Changing a nanobody against a bacterial SnoaL-like protein

The target is a bacterial SnoaL-like domain-containing protein: MTATELVQAYYDAFNAGDMPAFLALLSEDVVHDINQGDRQMGKAAFAAFMDKMNRCYKERLSDIVVMQSADGSRAAAEFVVHGQYLANDEGLPPAQGQTYVLPAGAFFHIHCGKIARVTNYYNLNDWVEQVC

The starting binder is a nanobody of 120 residues: EVQLVESGGGLVQPGGSLRLSCTTSTSLPNLLSVGWYRQAPGKQRELVASIFLDRYIYYADSMKGRFTISRDNARNTVFLEMNNLTTEDTAVYYCNAKDKGFSFSGDSYWGQGTQVTVSS

The predicted pose of the binder on its target:
């Protein structure tokens, strides 16, 4: 798989809700940079993060454009998140089924045919304004 | 690490008023949220009022009109003014804050709580 094909498969698995397929694309030591959060190490931590996200939010990604470096070691994506906030996430505004739309982006490191790093960006203030 | 210290709890008669204070170790504009929860005996902790991004204010429906959240950024202090108290407002009141440097992972900070008792 090219880096672009790998990242596209990643987002296809996300949109399908297929967590086994999603996690299979990640390296065991994958680095996860959460937007405005700490860096998490390892597939187990990434899986736990996805479990929490799937409990509290329902999200679909659209308008996905994937780009890669010439040597295929890096990739980037821009996309739009369409979400619904369904269960309370501690310390955030109360969940009331609010819908939100967020332009977002991510950067990837590709190593040995697996995703070795995912770094996500979106405007957290924009999300708070939509769900308050 | 954010440290939170509550004060202002106590015993008050029905119809009375109290003002709770929460002093934070971090400047309030640097927080994603700061606010108040309460827990009555045998009940789950519930959100009372909170300030998000130092400007968006939320009140639980049952507290609207009786409770007012405010802040003094110079003193790193958040207040809850509680008016027209009833025995149903008896609970431990907790200050909670979430740092802007955290993700959706649920890492927030709690104070030790201050007891509010409303009895005749």
């Amino acid at each position: 798989m090219t880096a672009t094909e790998l990242v596209q498969a990643y987002y296809d698995a996300f949109n399908a809700g297929d967590m086994p397929a999603f996690l299979a694309l990640l390296s065991e030591d994958v680095v996860h940079d959460i937007n405005q959060g700490d860096r998490q190490m390892g597939k187990a931590a990434f899986a736990a993060f996805m479990d929490k996200m799937n409990r509290c939010y329902k999200e679909r990604l659209s308008d996905i454009v994937v780009m890669q470096s010439a040597d295929g070691s890096r990739a980037a994506a821009e996309f739009v998140v369409h979400g619904q906030y369904l269960a309370n996430d501690e310390g955030l505004p109360p969940a009331q089924g609010q819908t939100y739309v967020l332009p977002a982006g991510a950067f990837f490191h590709i190593h040995c045919g697996k995703i070795a790093r995912v770094t996500n960006y979106y405007n957290l203030n924009d999300w708070v304004e939509q769900v308050c | 690490e954010v440290q939170l210290v509550e004060s202002g709890g106590g015993l008050v008669q029905p119809g009375g008023s109290l003002r709770l204070s929460c002093t934070t170790s971090t400047s309030l504009p640097n927080l994603l949220s700061v606010g108040w929860y309460r827990q009555a005996p045998g009940k789950q902790r519930e959100l009372v009022a909170s300030i998000f991004l130092d400007r968006y204010i939320y009140y639980a429906d049952s507290m609207k009109g009786r409770f007012t959240i405010s802040r003094d950024n110079a003193r790193n202090t958040v207040f809850l003014e509680m008016n027209n108290l009833t025995t149903e407002d008896t609970a431990v009141y907790y200050c909670n804050a979430k740092d802007k440097g955290f993700s959706f992972s649920g890492d927030s900070y709690w104070g030790q709580g201050t007891q509010v008792t409303v009895s005749s």

The site on the target includes a loop from D89 to P94, a largely helical stretch from L124 to C132, helix residues K52 and M53, and a region around D38. Numbering runs sequentially along each chain and follows no antibody scheme. All structures and binding changes here are computed predictions, not measurements. Each variant is built on the best design so far and compared with it.

The first variant is D54G+F104P, in the binder loops CDR2 and CDR3. Neither old residue has assignable contacts, because the starting design cannot be placed reliably on the target. The variant scores above the start, and both replacements are kept. P104 rests against target M53, Y57 and W127, while G54 has no consistent partner. Proline's compact ring plausibly suits this hydrophobic patch, though either change could be responsible.

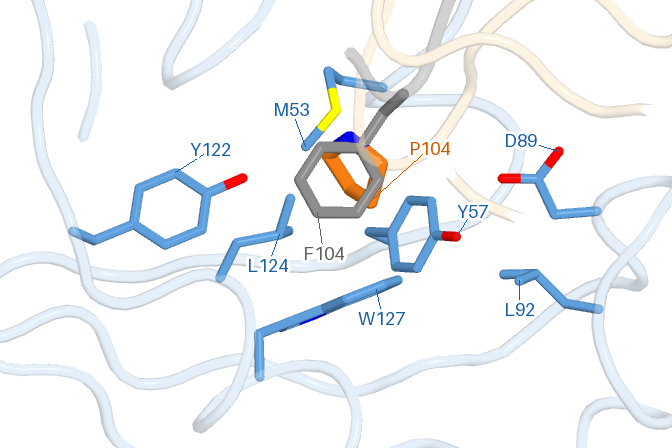
F104P is shown with the old side chain in gray, the new in orange, and target residues including M53, Y57 and W127 in blue. Here and below, any dashes link polar atoms that lie close in one sampled model; a bond that most other predictions lack is treated as absent in the text.

G106Y+S108A alters CDR3, where G106 grazes target K52 and S108 hydrogen-bonds to target E90. The modelled interface deteriorates sharply, and the pair is discarded. No dependable placement remains, perhaps because tyrosine crowds the loop or because alanine lacks serine's hydroxyl.

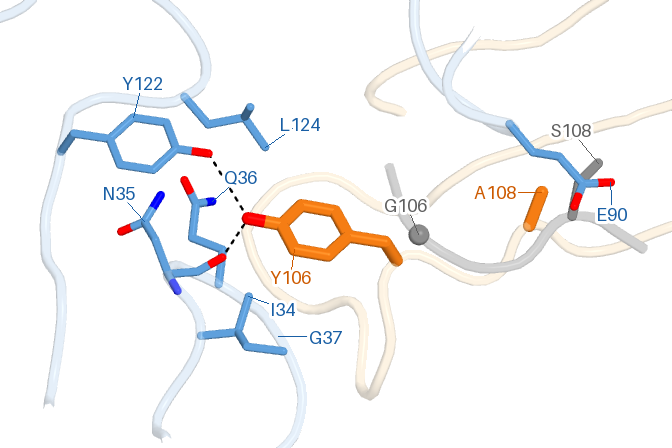
G106Y+S108A is shown with target residues including Q36, E90 and Y122.

L53Q replaces a CDR2 leucine lying against target L124, N125 and V128. It scores far below the best design so far and is dropped. The binder's position becomes uncertain, suggesting that a polar amide is a poor match for this largely hydrophobic helix surface.

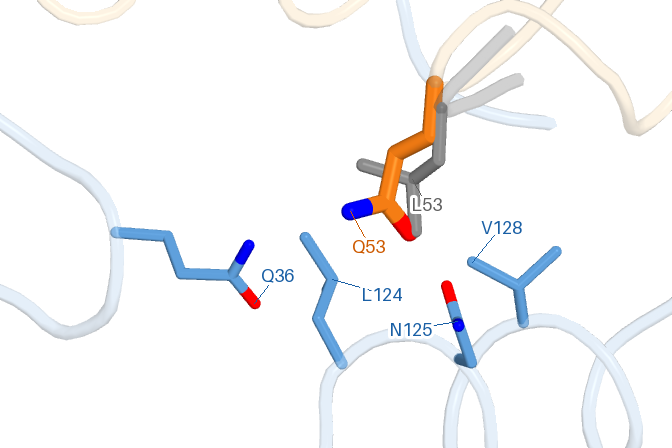
L53Q is shown with target Q36, L124, N125 and V128.

In F102S+S105G, the old CDR3 phenylalanine brushes target I34, Q40, F49 and K52, and the old serine makes a backbone hydrogen bond to target K52. The result is about level, so neither is adopted. S102 finds no lasting partner, while the G105 backbone bonds to target D89. Contacts gained and lost elsewhere may cancel out.

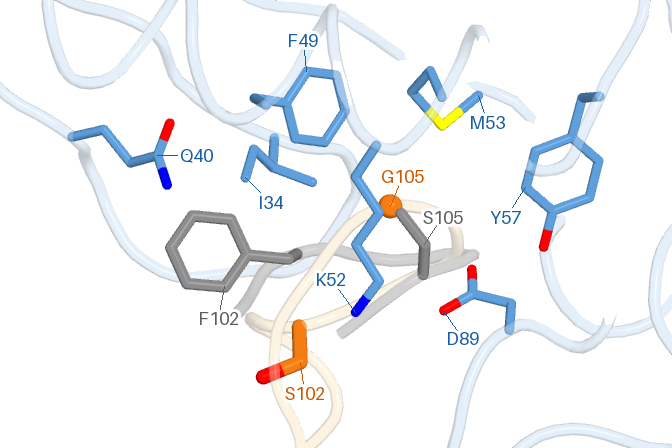
F102S+S105G is shown with target residues including F49, K52 and D89.

R55Y+K100R changes a CDR2 arginine that just reaches target N125 and a CDR3 lysine resting on target Q36. This variant scores far below the best design so far and is set aside. It yields no reliable complex, so contacts cannot show which replacement is at fault.

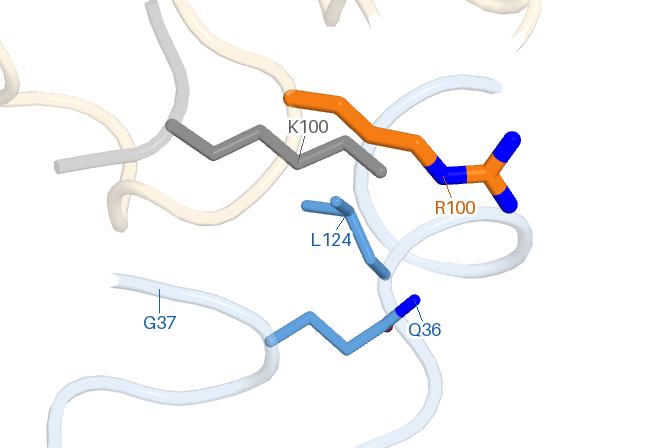
K100R is shown with target Q36, G37 and L124.

F52L changes a CDR2 ring that sits against target L92, P93 and C132. The modelled interface improves greatly, and the replacement is carried forward. L52 meets target P93 and V128, and binder L32 now reaches target L92. A smaller hydrophobic side chain probably fits better between the target's loop and helix.

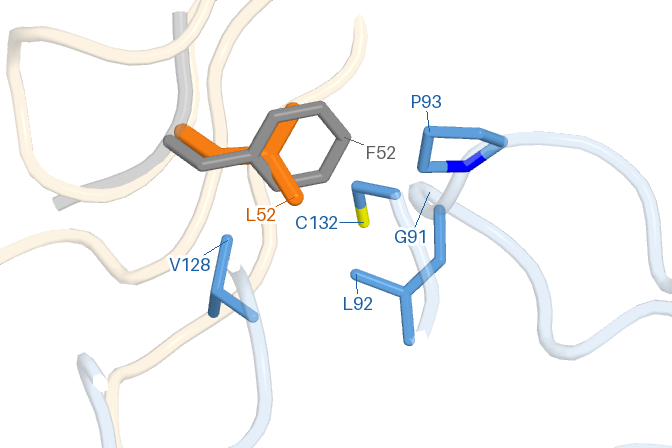
F52L is shown with target residues including L92, P93, V128 and C132.

F102D+S103G returns to CDR3, where F102 skims target I34 and F49 and S103 has no regular partner. The pair scores above the best design so far and is kept. D102 lies near the like-charged target D38, hardly an advantage, and G103 only grazes target I34. However, binder G101 gains a backbone-to-backbone hydrogen bond with target D38, and binder P104 and S105 settle against target W127 and M53, respectively. The benefit may therefore come from a reshaped loop.

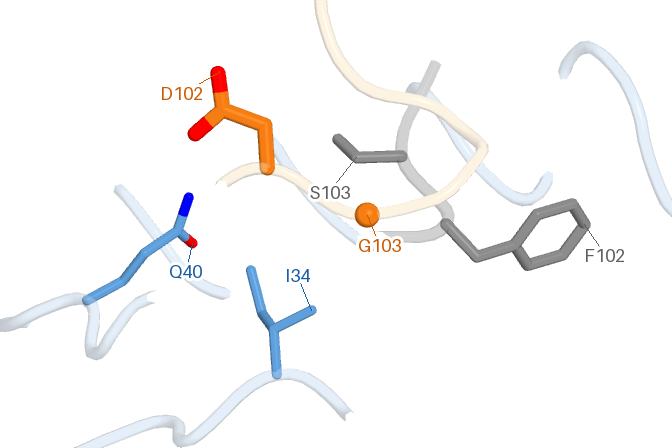
F102D+S103G is shown with target I34 and Q40, the old binder superimposed on the new pose.

S50G+L53I alters two CDR2 residues: S50 hydrogen-bonds to the backbone of target G91, and L53 covers target L124, N125 and V128. The modelled interface deteriorates greatly, so both old residues stay. G50 loses the bond, and I53 retains only target V128. Either the missing hydroxyl or isoleucine's different branching could explain the drop.

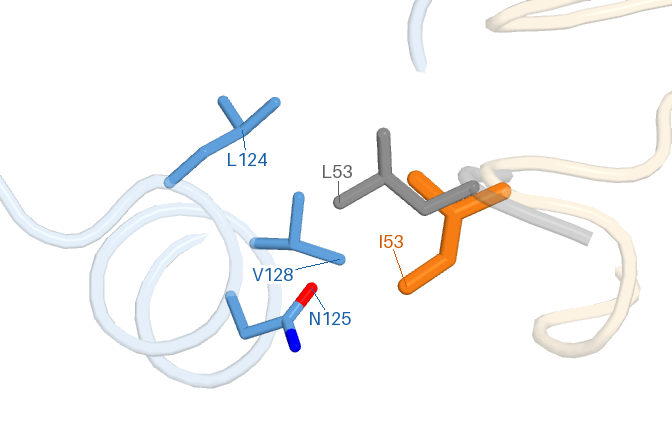
L53I is shown with target L124, N125 and V128.

L52I+Y56K+S105G spans CDR2 and CDR3. Beforehand, L52 touches target L92, P93 and V128, Y56 lies on target V128 and hydrogen-bonds to target E129, and S105 meets target K52 and M53. The modelled interface improves, and all three are carried forward. I52 adds target C132 to its neighbours, K56 forms a salt bridge with target E129 while touching V128 and C132, and the G105 backbone bonds to target D89. Binder R55 also gains a hydrogen bond to target N125. The charge pairing is a plausible contributor, but no replacement is tested alone.

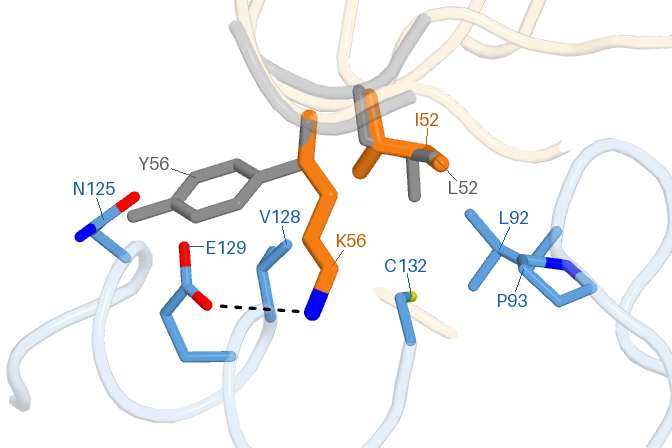
L52I+Y56K is shown with target residues including P93, V128, E129 and C132.

D107G removes a CDR3 aspartate that forms a salt bridge with target K52. Little changes in the prediction, and D107 stays. Glycine makes no persistent contact, while binder K98 gains one with target L92. The bridge may be worth little, or that new contact may compensate.

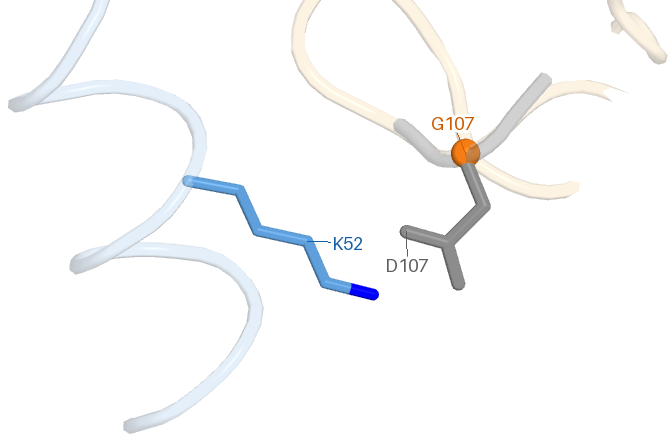
D107G is shown with target K52.

In K100R+G101D, the lysine being replaced now rests on target L124, and the glycine pairs its backbone with that of target D38. The variant scores about level and is not taken up. R100 only brushes target Q36 and G37. D101 keeps the backbone bond and leans on target D38, which may offset their like charges.

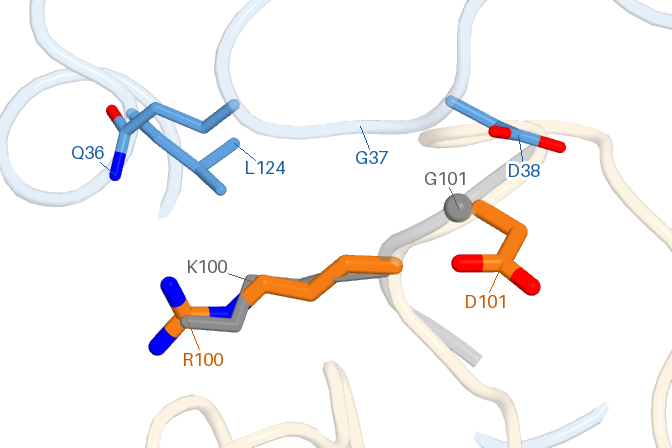
K100R+G101D is shown with target Q36, G37, D38 and L124.

D107K+S108R puts positive charges where D107 pairs with target K52 and S108 hydrogen-bonds to target E90. It scores far below the best design so far and is rejected. R108 forms a salt bridge with target E90, but K107 has no stable partner. Since glycine is tolerated at 107, losing the old bridge is an unlikely sole cause. Repulsion from target K52 or arginine's bulk may matter more.

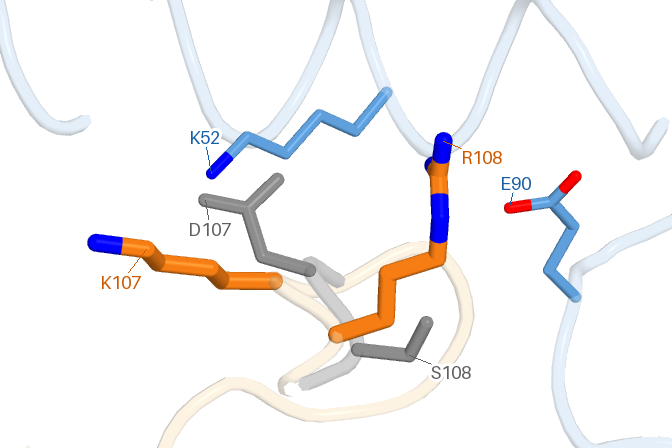
D107K+S108R is shown with target K52 and E90.

G101L adds a side chain to the glycine whose backbone bonds to target D38. The modelled interface holds steady, and glycine is retained. L101 preserves the bond and lies against target G37 and D38. A backbone interaction can apparently accommodate quite different side chains.

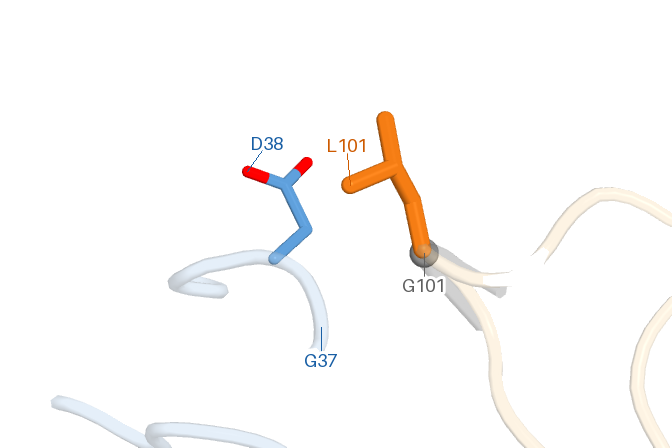
G101L is shown with target G37 and D38.

K98A+G101N+G106Y changes three CDR3 residues. K98 forms a salt bridge with target D89 and bonds to the backbone of target E90, G101 bonds to target D38, and G106 lightly touches target K52 and D89. A large deterioration follows, and the variant is discarded. A98 and N101 lose those bonds, and Y106 finds no regular partner. Losing the lysine is a plausible cause, but G106Y has now appeared in two variants that score far lower.

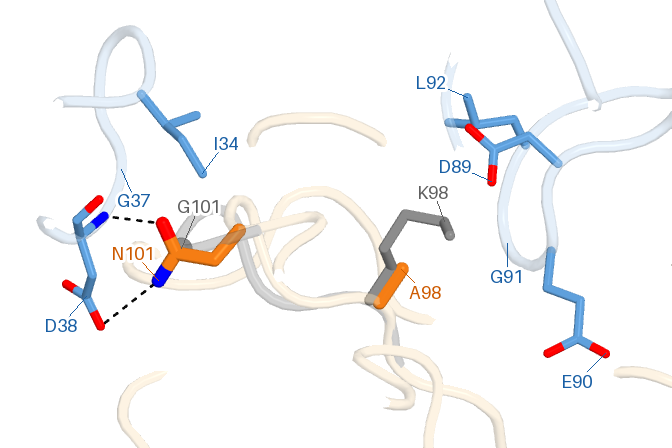
K98A+G101N is shown with target residues including D38, D89 and E90.

R55F+K98N+D102R replaces an arginine bonded to target N125, the lysine bonded to target D89 and E90, and the aspartate near target D38. It scores below the best design so far and is not kept. F55 spreads over target N125, V128 and E129, N98 merely skims target E90 and G91, and R102 approaches the like-charged target K52. Binder S33 and Y37 also lose contacts with target G91. The lost polar bonds probably outweigh the added packing.

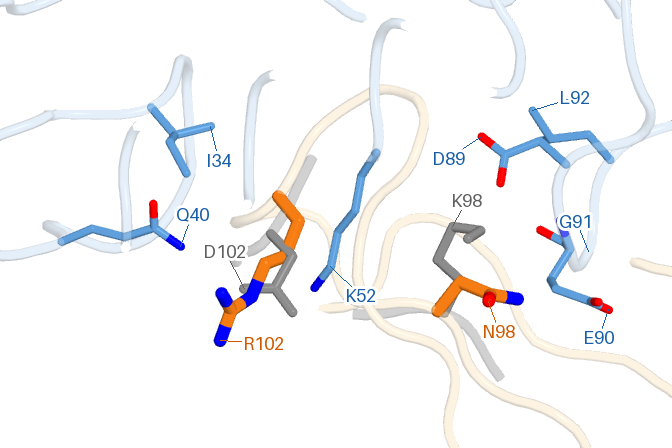
K98N+D102R is shown with target residues including K52, D89, E90 and G91.

The best design overall carries F52I+D54G+Y56K+F102D+S103G+F104P+S105G. It scores far above the start and has a confidently predicted interface.

Its sequence is: EVQLVESGGGLVQPGGSLRLSCTTSTSLPNLLSVGWYRQAPGKQRELVASIILGRKIYYADSMKGRFTISRDNARNTVFLEMNNLTTEDTAVYYCNAKDKGDGPGGDSYWGQGTQVTVSS

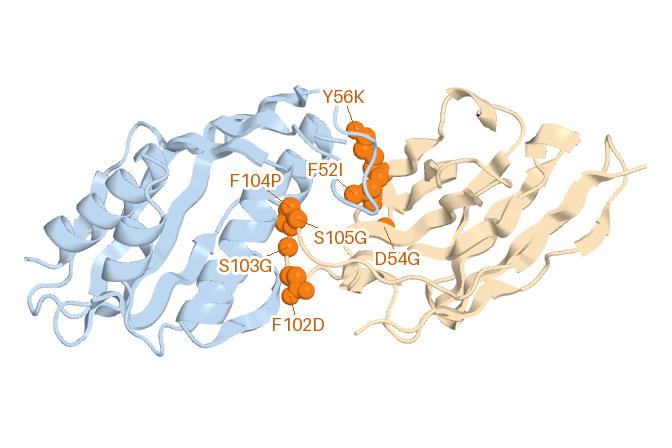
The final complex is shown with the target in pale blue, the binder in pale orange, and side chains that differ from the start as orange spheres.

Against this target, the predictions favor aliphatic side chains in CDR2: leucine or isoleucine at binder position 52, between target P93 and V128, and leucine at 53 along the helix. These positions have the clearest evidence, from single replacements. Lysine at 56, paired with target E129, and proline at 104, against target Y57 and W127, also appear favorable, though both arrive alongside other changes.

The predictions also favor keeping polar partners for the target's loop: binder S33, Y37 and S50 for the backbone of target G91, binder K98 and the G105 backbone for target D89, and binder S108 and W110 for target E90. Binder position 101 seems tolerant while its backbone bond survives, and 107 accepts glycine. The predictions disfavor phenylalanine at 52 and glutamine at 53. With less certainty, because the evidence comes from combined replacements, they argue against tyrosine at 106, positive charges at both 107 and 108, and giving up the hydrogen-bonding side chains at 50 or 98.